Student: The target is a UspA domain-containing protein from unclassified Nitrospirota.

Target sequence: MFRTILVPTDFSSCSRKAYDKAAELAVRFDGKIILMTVVDQRILDSAGRLGLGTKRTVEAAALKETKRLFTRFVKALRDRGRIREEAIVFGAPDAEIAKKAREIRADLIVMGSHGKTGPIDYVLFGSTAEKIVRMTPCPVLTVPL

Starting minibinder: MDLDVFDVEFNGDNWKAAFDGDKLILENAKEVRIYNLNPPSSDDSKEYKKARKLARKVRKKYRKKYRKRRRR

Every structure and binding outcome here is a prediction from a modeled interface, with nothing measured.

What does V32->M do in the binder's fourth strand?

Tutor: It is predicted to be tolerated. Valine rests against the target's L63, whereas methionine lies against K67 and I88. Both make a backbone hydrogen bond with target I88, so the strand pairing seems to accommodate either hydrophobic side chain. The starting design remains the parent.

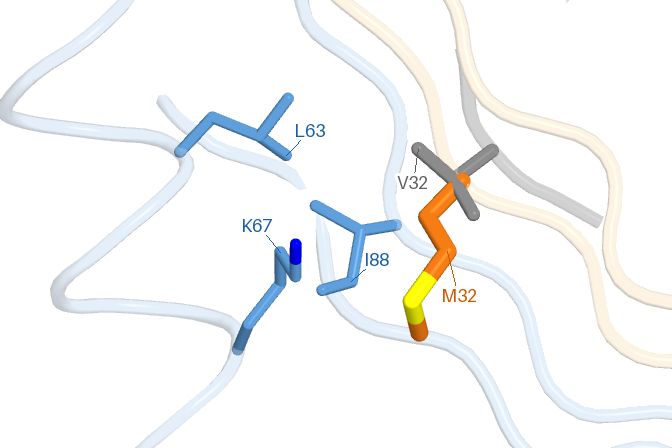
V32->M beside target L63, K67 and I88, with the old side chain in gray, the new in orange and target residues in blue. Here and below, any dashes link polar atoms that lie close in one sampled model; the discussion ignores those that don't recur across predictions.

Student: What about E27->K, in the third strand?

Tutor: That is expected to hurt badly. The glutamate forms a salt bridge with target K67, and with lysine the binder has no reliable modeled placement. Reversing the charge probably turns an attraction into a repulsion.

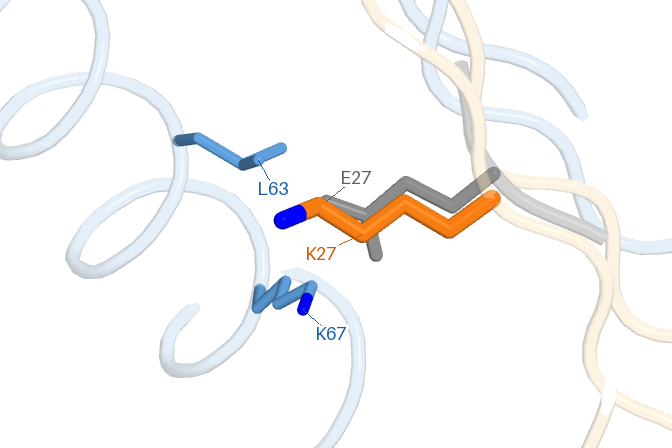
E27->K with target L63 and K67.

Student: And R56->K, in the binder's helix?

Tutor: The computed effect is neutral. Neither residue is in steady contact with the target, and the positive charge is preserved, so there is presumably little for the interface to register.

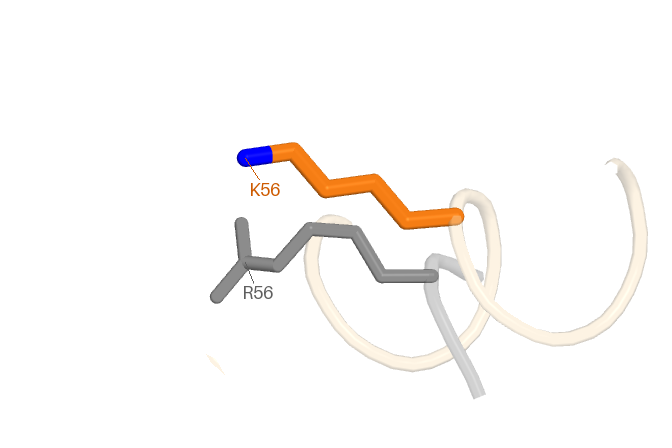
R56->K, with no target residue near enough to draw.

Student: How does N36->M fare in the fourth strand?

Tutor: It is predicted to make little difference. Methionine gives up the asparagine's hydrogen bond to the backbone of target I83, but still leans on R84 and pairs with its backbone. Elsewhere, binder K30 gains a salt bridge with target E59 while binder K23 loses one with E86, so the changes may offset each other.

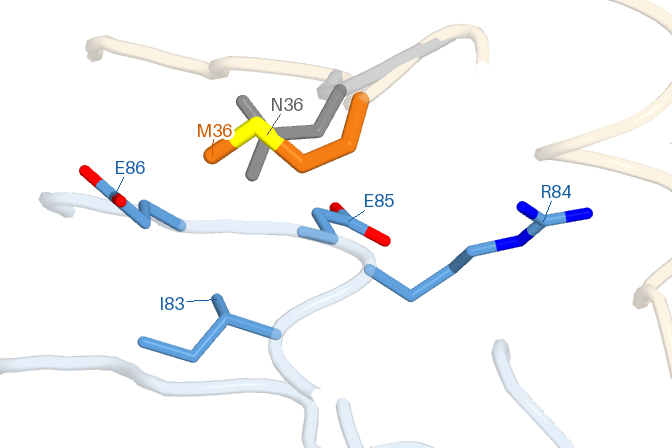
N36->M with target I83, R84, E85 and E86.

Student: What happens with Y48->P in the helix?

Tutor: It is computed to be unfavorable. Tyrosine lies against target R84 and hydrogen bonds to it, while the proline design finds no convincing position on the target. Proline offers R84 no polar partner and cannot donate a helical backbone hydrogen bond, and either could contribute.

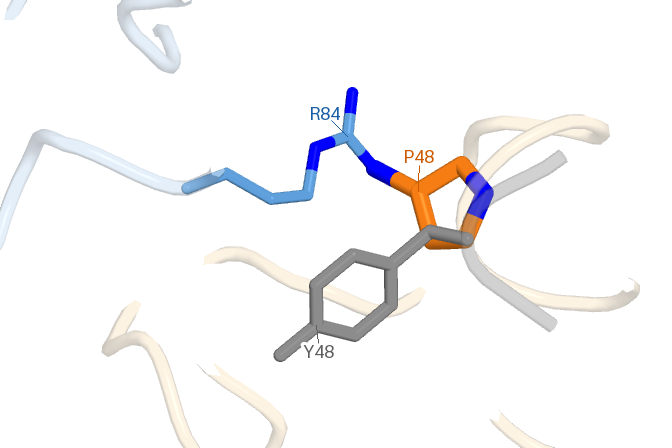
Y48->P with target R84.

Student: And D44->L, in the loop before that helix?

Tutor: This substitution is predicted to be damaging. The aspartate makes a salt bridge with target R84, and with leucine the binding arrangement becomes uncertain. A greasy side chain may be poorly suited to this charged neighborhood.

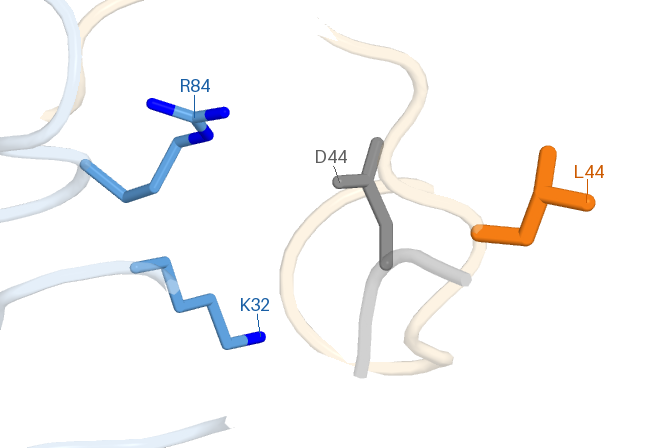
D44->L with target K32 and R84.

Student: Does I34->L change anything in the fourth strand?

Tutor: It is expected neither to help nor to hurt. Leucine keeps the backbone hydrogen bond with target E86 and adds some packing against that residue. The main chain, which both residues share, probably supplies the useful interaction.

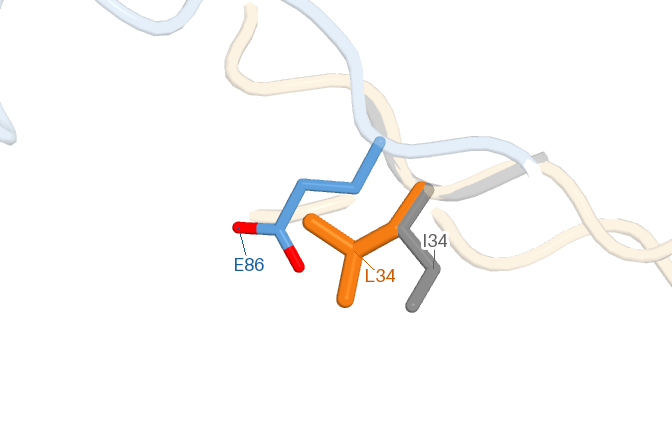
I34->L with target E86.

Student: What about its neighbor, Y35->R?

Tutor: That design is computed to be unfavorable. Like tyrosine, arginine sits against target E85, and it even adds a salt bridge there. However, binder N36 loses its hydrogen bond to target I83, D43 its salt bridge with target R3, and Y48 its packing on target R84. An aromatic ring may support the surrounding interface better than a flexible, charged chain.

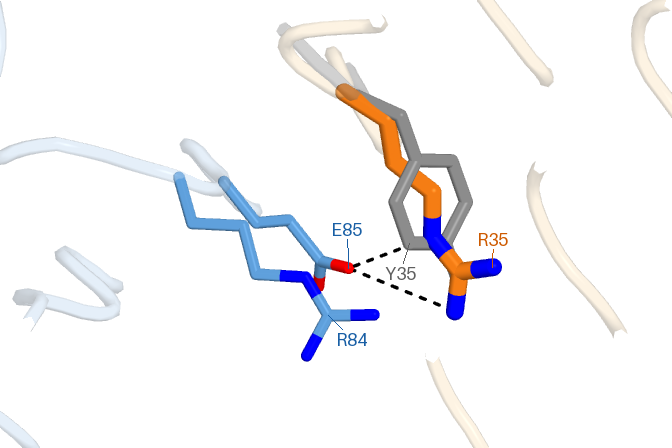
Y35->R with target R84 and E85.

Student: Back in the helix, what does Y48->D do?

Tutor: It is predicted to be tolerated. The ring's packing and hydrogen bond with target R84 give way to salt bridges with target K32 and R84, and binder S45 also hydrogen bonds to that lysine. So the ring appears dispensable when its replacement can engage this basic patch, which proline cannot.

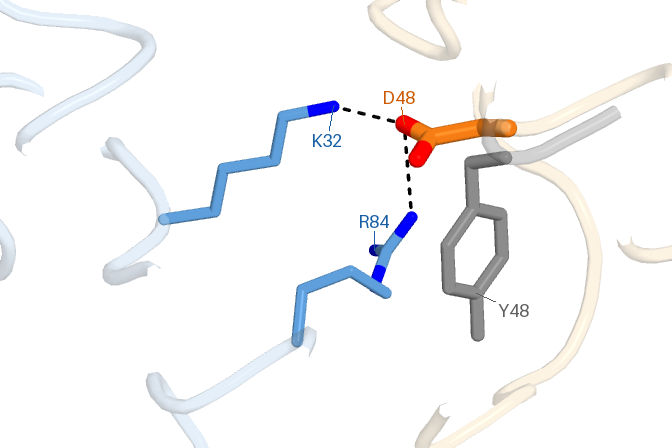
Y48->D with target K32 and R84.

Student: And D44->N in the loop?

Tutor: The computed outcome is essentially unchanged. Asparagine has no lasting target contact, but binder D43 leaves target R3 and takes over the salt bridge with R84. Alongside the leucine result, this suggests that position 44 can spare its charge if it stays polar. The parent is still the starting design.

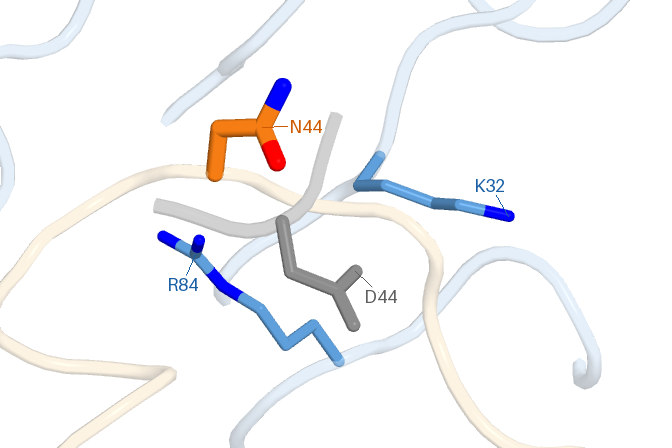
D44->N with target K32 and R84.

Student: What comes of S45->N, in the same loop?

Tutor: It is predicted to be advantageous. Serine makes no consistent contact, whereas asparagine nestles against target R84 and hydrogen bonds to the backbone of I104. The longer polar side chain plausibly helps by spanning those sites. Binder D43 also replaces D44 as the salt-bridge partner of R84, releasing target R3, and binder P39 loses its backbone hydrogen bond to R84. This design becomes the parent.

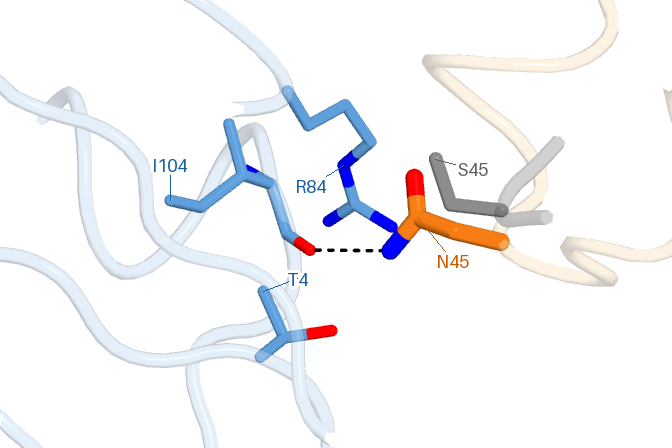
S45->N with target T4, R84 and I104.

Student: On that parent, what does Y35->F do?

Tutor: It is expected to help, and it is carried forward with S45->N. The ring still rests on target E85, now without its hydroxyl. Binder R33 shifts from target E103 to E85, packing against it and forming a salt bridge, and binder I34 settles against E86, though N45 loses its hydrogen bond to I104. Since arginine does worse here, the useful feature seems to be the ring, and dropping the hydroxyl may let its neighbors fit more closely.

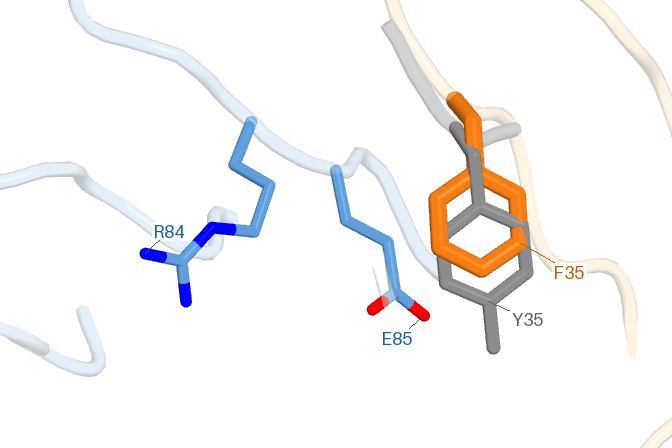
Y35->F with target R84 and E85.

Student: How about R33->F, along the same strand?

Tutor: It is predicted to be severely damaging. Although near the like charge of target K100, the arginine lies along E85 and forms a salt bridge with it. The phenylalanine design yields no trustworthy bound arrangement, perhaps because a ring cannot answer that acidic side chain.

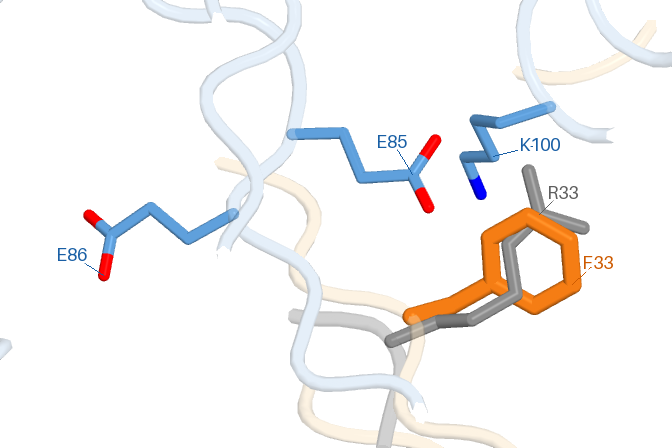
R33->F laid onto the parent's pose, with target E85, E86 and K100.

Student: What does E47->Y do in the helix?

Tutor: It is computed to be about neutral. The glutamate sits near the like charge of target E85. Tyrosine instead hydrogen bonds to E85 and K100 and packs against E85, E103 and I104. But the binder shifts, its R33 moves from E85 back to E103, and its I34 stops packing on E86. The new contacts may simply replace old ones, and the parent stays.

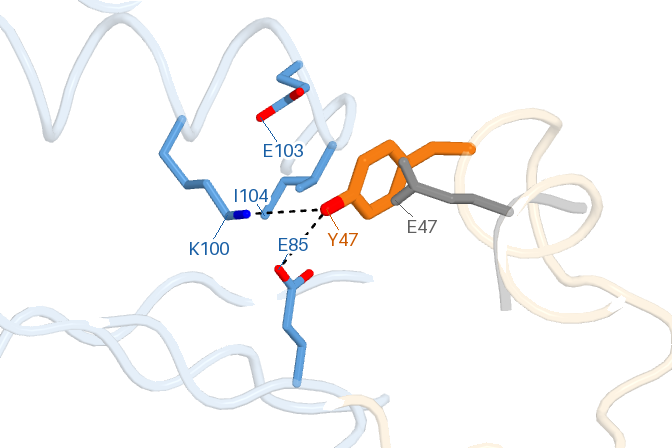
E47->Y with target E85, K100, E103 and I104.

Student: And N36->Q, in the fourth strand?

Tutor: That is computed to be strongly unfavorable. Glutamine keeps the backbone hydrogen bond with target R84 and adds packing there, while binder R33, I34 and D43 lose packing on target E85, E86 and K32, respectively. The contacts do not really explain so large a drop. Length alone is a poor explanation, since methionine is tolerated, albeit on a different parent.

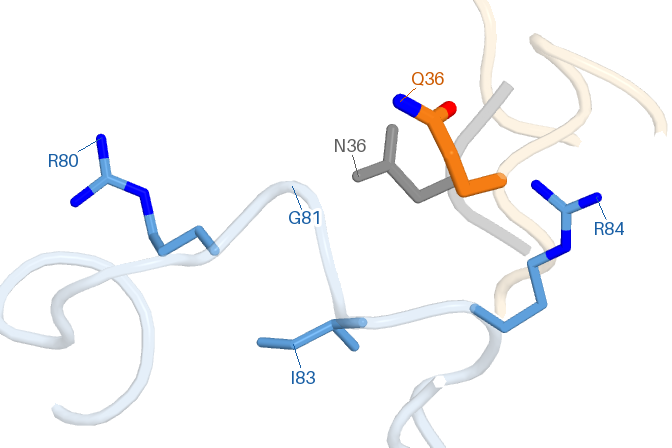
N36->Q with target R80, G81, I83 and R84.

Student: What about a small residue at 33, with R33->S?

Tutor: It is expected to hurt a great deal. The arginine's salt bridge and packing are gone, and serine only grazes target E85, E86 and A87. The binder shifts, and its D43 loses hold of target K32 and R84. With both a bulky and a small replacement faring badly, arginine's combination of reach and positive charge is probably what matters.

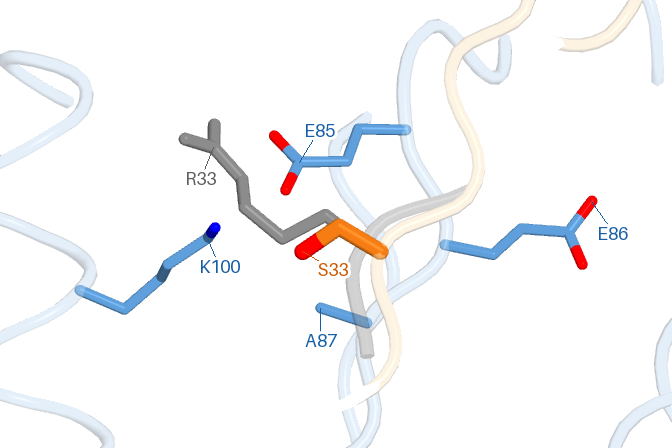
R33->S with target E85, E86, A87 and K100.

Student: How does K46->P fare at the start of the helix?

Tutor: It is computed to be favorable and joins the parent. Lysine has no stable target contact, while proline packs against target R105. Binder E31 also gains a salt bridge with target K100, though it comes near the acidic E85 and E103. Proline often suits the first position of a helix, and removing a positive charge near R105 may help too.

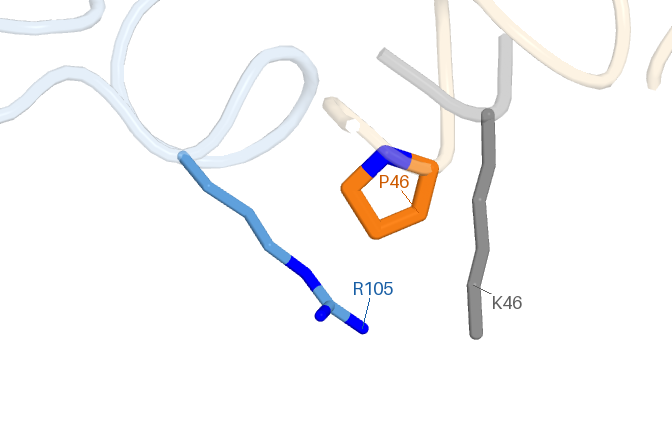
K46->P with target R105.

Student: What does D43->N do in the loop?

Tutor: The substitution is predicted to be damaging. Aspartate lies against target K32 and forms a salt bridge with R84. Asparagine instead rests on target R3 and hydrogen bonds to the backbone of target D30. Binder D44 picks up R84, but binder K23 and E31 lose their salt bridges with E86 and K100. The charge at 43 seems to keep the loop in its preferred place.

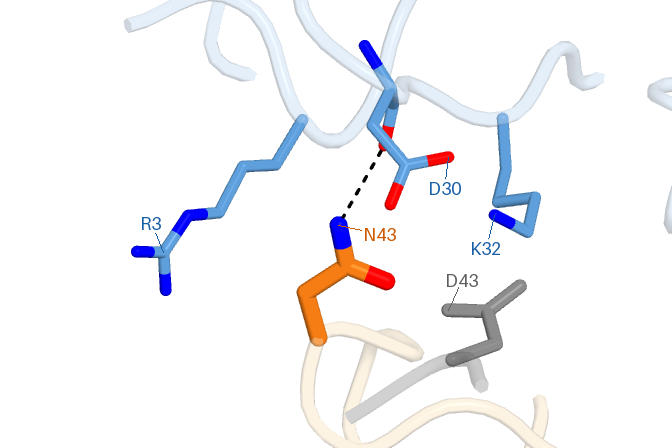
D43->N with the parent laid onto the new pose, showing target R3, D30 and K32.

Student: And P39->K, earlier in that loop?

Tutor: It is expected to hurt. Proline only brushes target K32, and lysine makes no persistent contact. Binder R33 loses its packing on target E85 and its salt bridge with E103, and binder N36 its hydrogen bond to target G81. The effect is probably indirect, with proline's rigidity shaping the loop that follows the strand.

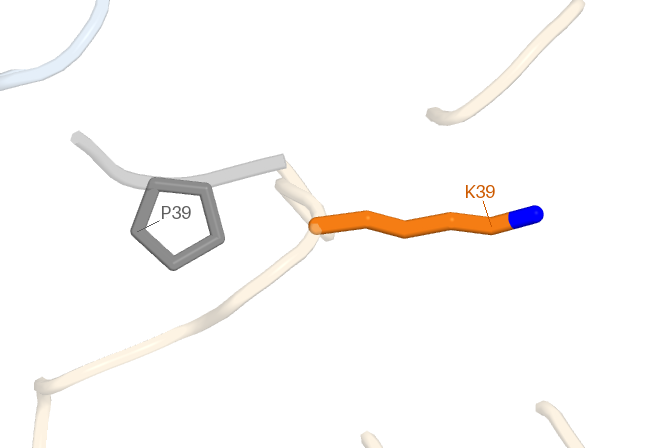
P39->K with the parent laid onto the new pose and no target residue near enough to draw.

Student: Which design is best overall?

Tutor: The one carrying Y35->F/S45->N/K46->P. It is predicted to be far better than the start, and its interface is modeled with confidence.

Final sequence: MDLDVFDVEFNGDNWKAAFDGDKLILENAKEVRIFNLNPPSSDDNPEYKKARKLARKVRKKYRKKYRKRRRR

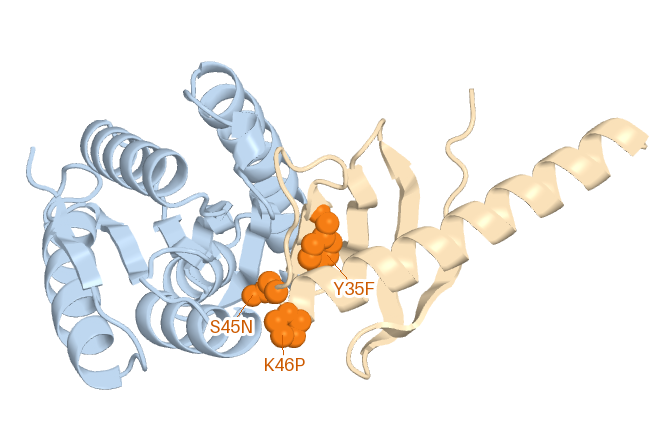
The whole final complex, with the target in pale blue, the binder in pale orange and the side chains that differ from the start as orange spheres.

Student: So what does this target want from a binder?

Tutor: The predictions favor a strand that pairs along the target's exposed edge, with binder positions 30, 32, 34 and 36 hydrogen bonding through their backbones to target F90, I88, E86 and R84. Similar hydrophobic residues are interchangeable at 32 and 34. Side-chain choice matters more at binder 27, where glutamate meets target K67, at 33, where arginine reaches target E85 and E103, and at 35, where phenylalanine rests on E85. Asparagine suits 36, near the backbone of target G81 and I83.

They also favor a loop and helix start fitted to the target's basic K32, R84 and R105. In the binder, that means proline at 39, aspartate at 43, a polar residue at 44, asparagine at 45, proline at 46, and tyrosine or aspartate at 48.

They argue against reversing the charge at binder 27, replacing R33 or neutralizing D43, and against arginine at 35, glutamine at 36, lysine at 39, leucine at 44 and proline at 48. An added contact is most promising when the rest of the modeled interface holds together around it.